The target is 19990_t:CDS:1, from Gigasporaceae.

Target sequence: MISKDKTSSIEEPEFALGYKLFIKLSDGTSLPTKWFKESVIIINKFLSSIYNKVISLTKNTDVLPNDYYVTFKIQKEAGASTQLVDAQDFIKFKAEYSKLTARKSDIEIYVTIIQSFVS

Starting binder sequence: NEEEEEEEEERSNRRLLAQIRRMARRARRLYRRGGAGDLDRAIAILQRAIRLLANQALQSNAASQRRLYRVIRPVRRLLRRVKRKRAALQ

In silico complex, binder last:
């Protein structure tokens, strides 16, 4: 069997992530926030988990991942939220999470739905 | 190597699309039978198919994403048709 792993180290280790999820609908209204805890491996699986929660909480199977964007913010910190789109964003996200004495920190994940996918 | 990764992604997409076609065929059979339970099951099948496609797109390069979204469109159209028929039974 041919291994696809080009490195000898684990580049994308799992870690336990607790976060509050905020969903803003396209009309500007916000759903009630909800707390989640999950094991995260890589950005793509995390974004898939977020997608599944968006479908469940909005009850709208017409929403697709390209109809919204995802940002994060550390709870109780001032300032704008930060994009969470790719692996480089995820590296920065994990670094920020680790700094918070992580065992007690809450991260806020924001999903902002901009429009229904039409084309 | 990168060539092997692209070939695996293409194979995975082909396997997924074959699965989606089977799911759509099953949903169409249930749609034709037309019982309320049949239509509820067809809705669940098509919703799962859309979720599988969207999740694969999230894990794919840009070209694959575009192809997968093009497949999502007819699946969504069928889902809407099934939902309309189900609603008519109320």
């Amino acid at each position: 069997m041919i291994s696809k792993d080009k490195t000898s180290s684990i580049e994308e280790p799992e870690f336990a992530l607790g976060y509050k999820l905020f969903i803003k609908l396209s009309d500007g209204t916000s759903l009630p926030t909800k707390w989640f805890k999950e094991s995260v491996i890589i950005i793509n699986k995390f974004l898939s988990s977020i997608y599944n929660k968006v479908i469940s909480l909005t009850k709208n199977t017409d929403v697709l991942p390209n109809d919204y964007y995802v940002t994060f913010k550390i709870q109780k910190e001032a300032g704008a939220s930060t994009q969470l789109v790719d692996a480089q964003d995820f590296i920065k996200f994990k670094a920020e999470y680790s700094k918070l004495t992580a065992r007690k920190s809450d991260i806020e994940i924001y999903v902002t739905i901009i429009q229904s996918f039409v084309s | 190597n990168e060539e092997e990764e692209e070939e695996e992604e293409e194979r995975s997409n082909r396997r997924l699309l074959a699965q989606i076609r089977r799911m759509a065929r099953r949903a169409r059979r249930l749609y034709r039978r037309g019982g309320a339970g049949d239509l509820d099951r067809a809705i669940a099948i098509l919703q799962r198919a859309i979720r599988l496609l969207a999740n694969q797109a999230l894990q794919s390069n840009a070209a694959s994403q575009r192809r997968l979204y093009r497949v999502i469109r007819p699946v969504r159209r069928l889902l809407r048709r099934v939902k309309r028929k189900r609603a008519a039974l109320q």

Every structure and binding effect described here is a computed prediction, and nothing has been measured.

The first trial, K83Y, gives a poorer predicted binder than the starting design, which remains the template. Lys83, on the binder's third helix, only grazes target Thr61, and with tyrosine there the binder cannot be placed reliably on the target. So marginal a contact does not explain the loss.

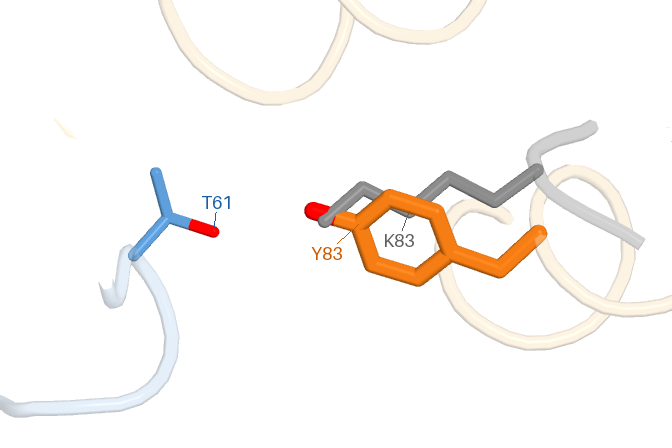
K83Y beside target Thr61, with the old side chain in gray, the new one in orange and the target in blue. Here and below, any dashes link polar atoms that lie close in one sampled model; the text counts only contacts that most of the models share.

With R51I, on the second helix, predicted affinity rises sharply, and this variant becomes the template. The arginine brushes target Tyr51 and Asn52; the isoleucine does likewise and just reaches target Ile55. These light contacts hardly account for so large a gain, but a compact hydrophobic group plausibly suits the target's tyrosine and isoleucine better than a long, charged one.

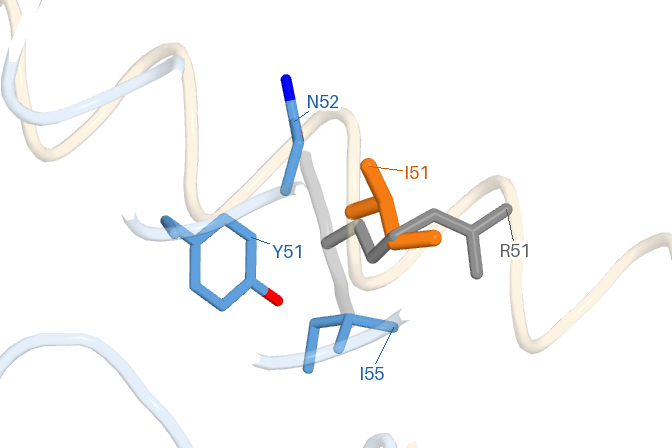
R51I with target Tyr51, Asn52 and Ile55.

Q47E, one turn earlier on that helix, is predicted to be helpful and is carried forward. Glutamine and glutamate both rest against target Thr61, so the contacts offer no explanation. Since the two are nearly the same shape, the negative charge probably matters, perhaps by offsetting the binder's many arginines.

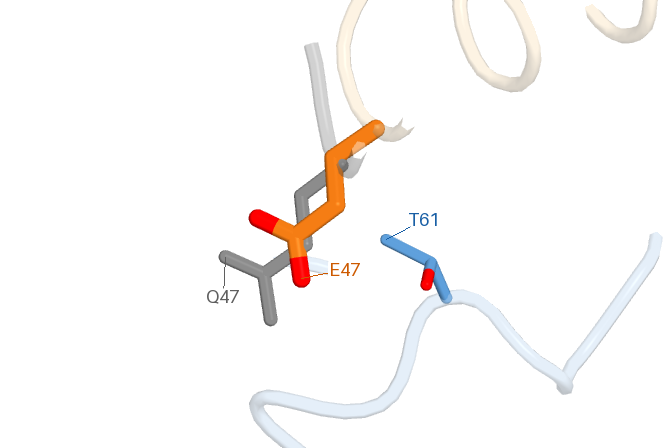
Q47E next to target Thr61.

A62P is predicted to be harmless but brings no gain, so the template keeps its alanine. Neither residue makes a lasting contact with the target, and the position lies near the start of the third helix, where proline is often tolerated.

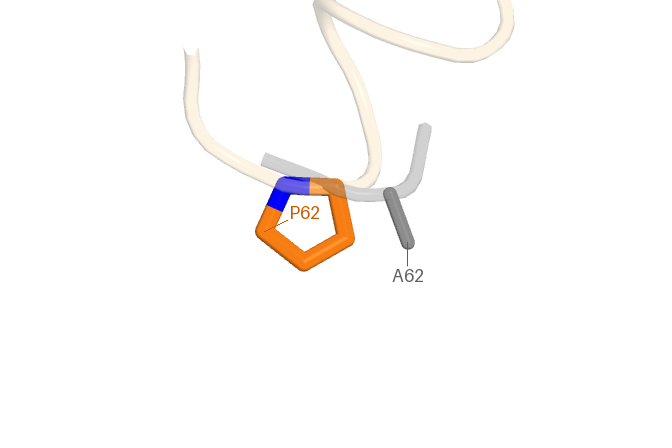
A62P, with no target residue near enough to draw.

Predicted affinity falls with E47Q+N55Q+R80H, and the template stands. Binder Gln47 only skims target Thr61. Gln55 keeps the asparagine's packing against target Tyr51 and its hydrogen bond to Asn52, but loses the one to Ser48. At target Asp62, the salt bridge from binder Arg80 gives way to a hydrogen bond from His80, while binder Arg76 gains one to the backbone. Undoing Q47E probably contributes, though the three effects cannot be separated.

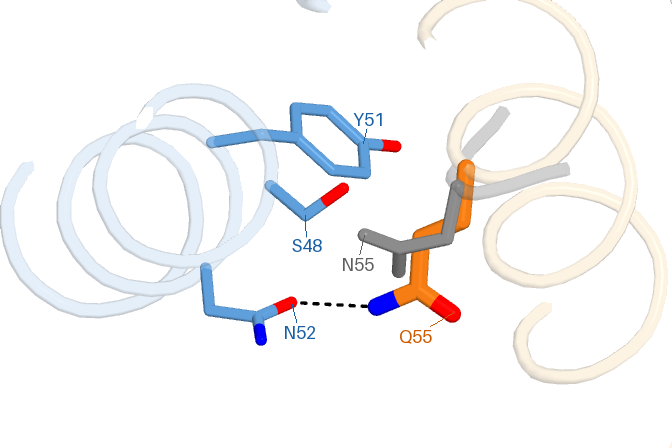
N55Q with target Ser48, Tyr51 and Asn52.

Q59N+R76K+V82A yields a better predicted binder, and all three changes enter the template. On the second helix, the shorter Asn59 still hydrogen bonds to target Ser48 but no longer leans on Asn44. On the third, Lys76 exchanges the arginine's salt bridge to target Asp62 and packing against Leu64 for a hydrogen bond to the Asp62 backbone. Binder Arg80 also loses its bridge to that aspartate, and position 82 has no stable contact either way. No single change can take the credit, but those salt bridges appear dispensable.

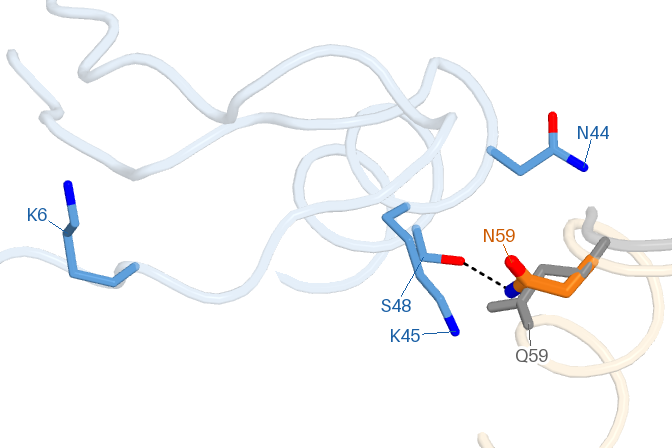
Q59N with target Lys6, Asn44, Lys45 and Ser48.

E47Q+I51R+N59Q restores three starting residues, and predicted affinity falls steeply. Binder Gln47 still meets target Thr61, and Gln59 still bonds to target Ser48. However, the template's Ile51 now sits against Thr61, whereas arginine only brushes target Tyr51 and Ile55, and binder Asn55 loses its bond to Ser48. The result agrees with the earlier single changes at 47 and 51, and the reversions are dropped.

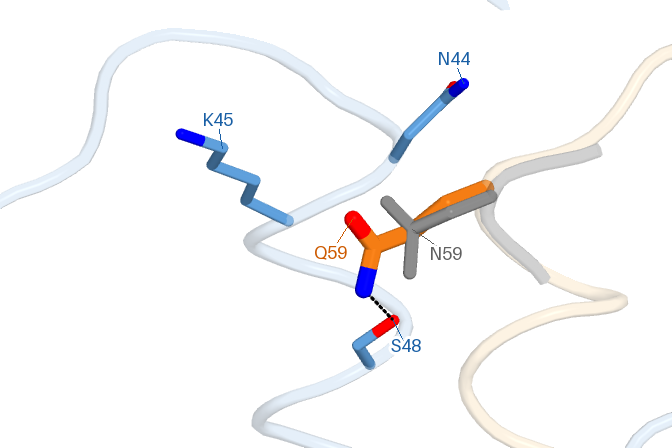
N59Q with target Asn44, Lys45 and Ser48.

N59Q+K76E+R80Y is predicted to be very harmful and is set aside. In the template, Asn59 bonds to target Ser48 and Lys76 to the backbone of target Asp62, while Arg80 has no regular partner. The variant has no dependable bound arrangement to inspect. Repulsion between the new glutamate and Asp62 is a reasonable suspect, though it is not tested alone.

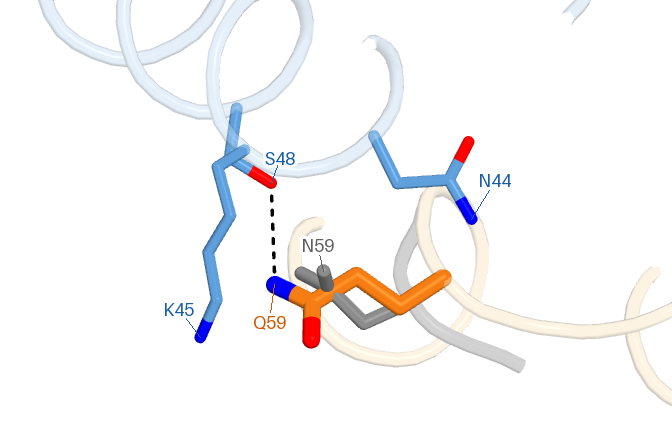
N59Q alongside target Asn44, Lys45 and Ser48.

N55T+N59S+Y69I makes a far poorer predicted binder, leaving the template unchanged. Binder Asn55 normally bonds to target Ser48 and Asn52 while lying against Tyr51, and binder Asn59 also bonds to Ser48. Tyr69, on the third helix, covers target Leu64 and Asn66 and bonds to the latter's backbone. No convincing complex emerges for the variant. Threonine and serine may be too short to reach these partners, and isoleucine lacks both the ring and the hydroxyl.

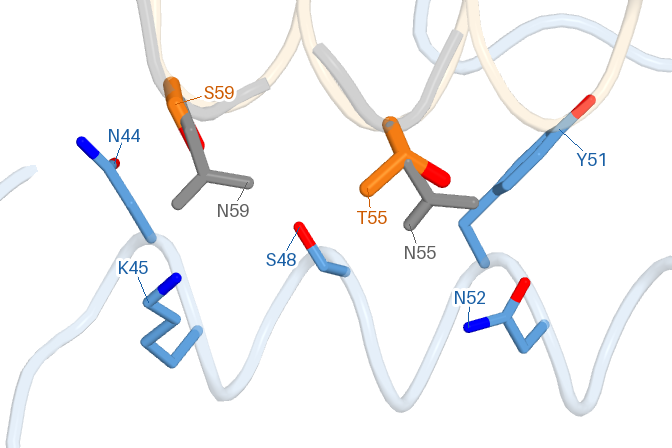
N55T+N59S with target Asn44, Lys45, Ser48, Tyr51 and Asn52.

With E47L alone, predicted affinity falls a long way, so Glu47 stays. Leucine still lies against target Thr61, and binder Arg80 even regains its salt bridge to target Asp62, so the contacts do not explain the drop. Glutamate has now outperformed both a neutral polar residue and a hydrophobic one, which again suggests a role for its charge.

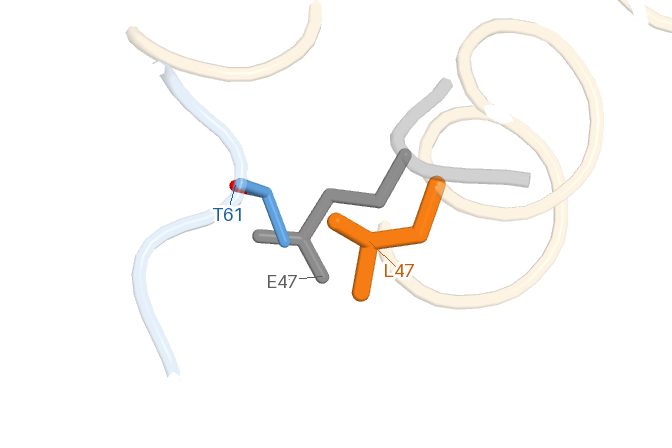
E47L beside target Thr61.

A54E+L58T+K76M is predicted to be strongly harmful and is not kept. On the second helix, Ala54 nestles against target Tyr51 and Pro65, while Leu58 touches both of these as well as target Leu47 and Ser48. The variant finds no trustworthy placement. Putting a charge against this largely nonpolar patch, shrinking the leucine and removing the amine of Lys76, the binder's partner for the target Asp62 backbone, could each contribute.

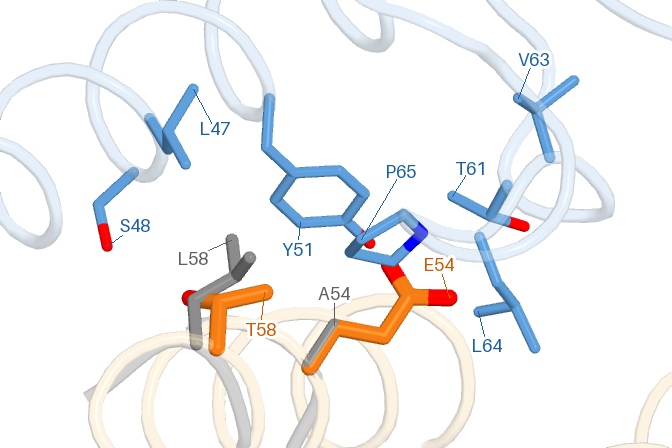
A54E+L58T, laid onto the template's pose, with target Leu47, Ser48, Tyr51, Thr61, Val63, Leu64 and Pro65.

K83R leaves predicted affinity essentially level, and the template retains lysine. That lysine has no persistent contact, whereas arginine forms a hydrogen bond to target Thr61 and a salt bridge with Asp62. Such bonds at the edge of an interface may only just repay the cost of shedding water and ordering a long side chain.

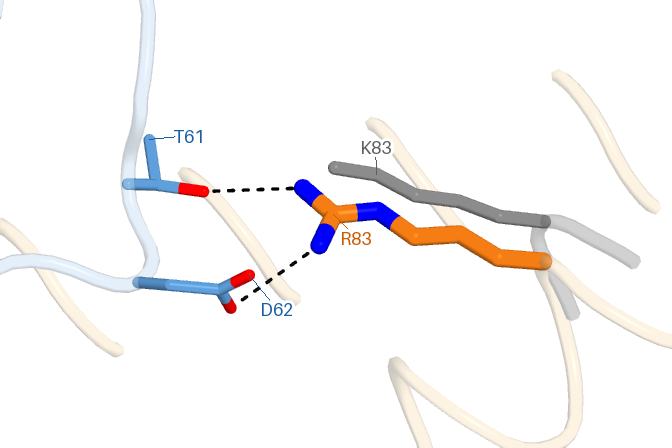
K83R with target Thr61 and Asp62.

A54P produces a much poorer predicted binder and is discarded. Alanine fits against target Tyr51 and Pro65, but with proline the binding mode becomes uncertain. Unlike position 62, this site lies well inside a helix, where proline removes a backbone hydrogen bond and probably distorts the stretch carrying binder Asn55 and Leu58.

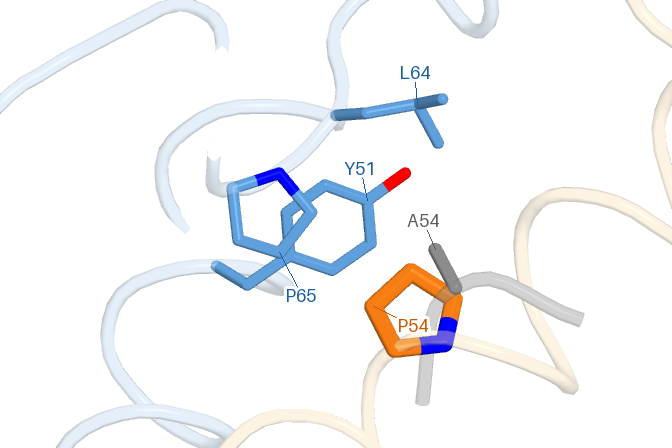
A54P with target Tyr51, Leu64 and Pro65.

After A54W+L58M+I72A, predicted affinity falls heavily, and the template holds. With no credible complex, the cause can only be inferred. Tryptophan may be too bulky for the space beside target Tyr51 and Pro65, methionine may fit the leucine's patch less well, and trimming Ile72 on the third helix probably sacrifices its contact with target Leu64.

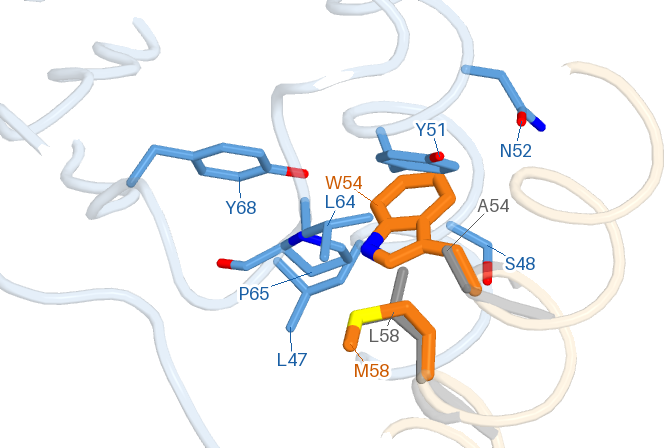
A54W+L58M, laid onto the template's pose, with target Leu47, Ser48, Tyr51, Asn52, Leu64, Pro65 and Tyr68.

G35T is predicted to be harmless, with no real advantage, and is not adopted. The position lies in a binder loop, where neither glycine nor threonine consistently reaches the target.

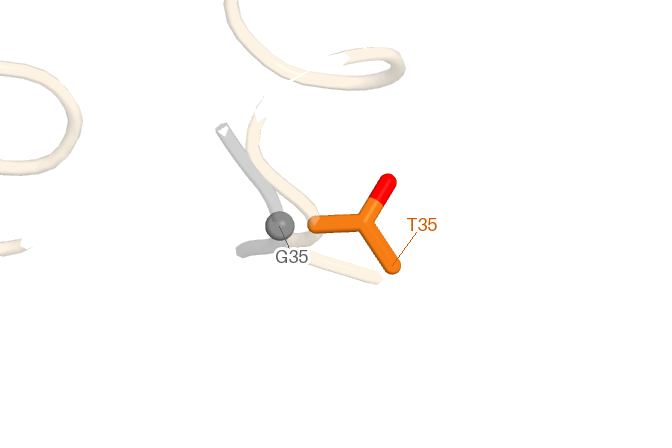
G35T, with no target residue within drawing range.

E47Q+I51F+N59Q is a far poorer predicted binder and does not replace the template. Its contacts look respectable: Gln47 hydrogen bonds to target Thr61, Phe51 leaves that threonine to lie against target Tyr51 and Asn52, and Gln59 keeps the bond to target Ser48 while adding contact with Asn44. They do not explain the loss, but the variant gives up both Glu47 and Ile51, each predicted to be helpful when introduced alone.

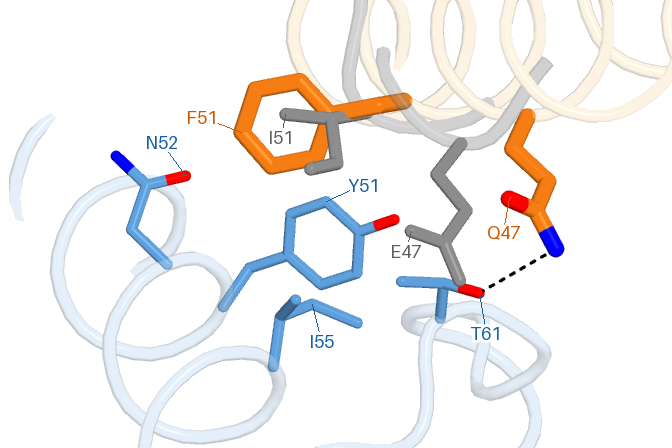
E47Q+I51F with target Tyr51, Asn52, Ile55 and Thr61.

L58Y is predicted to be severely harmful, so leucine stays. Leu58 sits among target Leu47, Ser48, Tyr51 and Pro65, with its backbone bonded to target Asn44, whereas the tyrosine variant has no well-defined position on the target. The larger, rigid ring and its hydroxyl probably cannot fit that snug site.

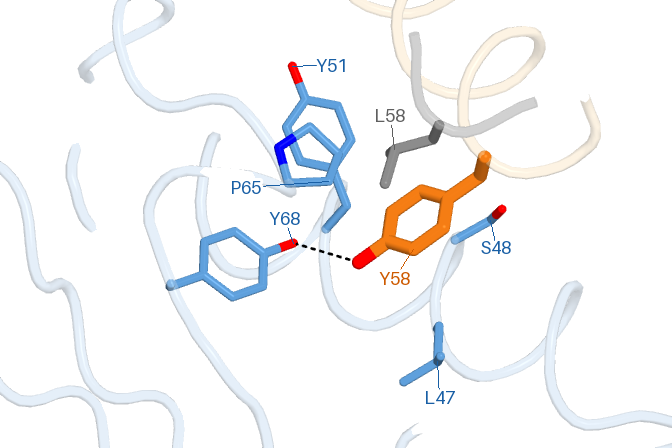
L58Y with target Leu47, Ser48, Tyr51, Pro65 and Tyr68.

The best design overall is the template from the sixth trial, carrying Q47E+R51I+Q59N+R76K+V82A. It is a far better predicted binder than the starting design, although confidence in its modelled interface is only moderate.

Final binder sequence: NEEEEEEEEERSNRRLLAQIRRMARRARRLYRRGGAGDLDRAIAILERAIILLANQALNSNAASQRRLYRVIRPVKRLLRRAKRKRAALQ

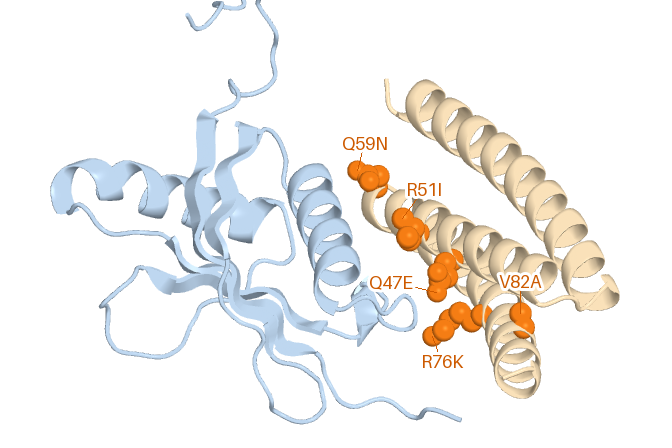
The final complex, with the target in pale blue, the binder in pale orange and side chains that differ from the start as orange spheres.

The predictions favor a binder whose second helix presents a small Ala54 and an aliphatic Leu58 to the target patch around Tyr51 and Pro65. Beside them, binder Asn55 and Asn59 supply short amides for target Ser48, with Asn55 also reaching target Asn52. Near target Thr61, the preference is for an acidic Glu47 and a compact, hydrophobic Ile51, the two gains shown by single changes. On the third helix, aromatic Tyr69 and aliphatic Ile72 cover target Leu64, and Lys76 bonds to the target Asp62 backbone, though these positions, like 55 and 59, are varied only in combinations.

The predictions argue against proline at binder position 54, tyrosine at 58 or 83, arginine at 51, and glutamine or leucine at 47. With less certainty, they also disfavor bulk or charge at 54 and an acid at 76. Extra salt bridges to target Asp62 bring no evident predicted benefit, so preserving the close fit along the second helix appears to matter more.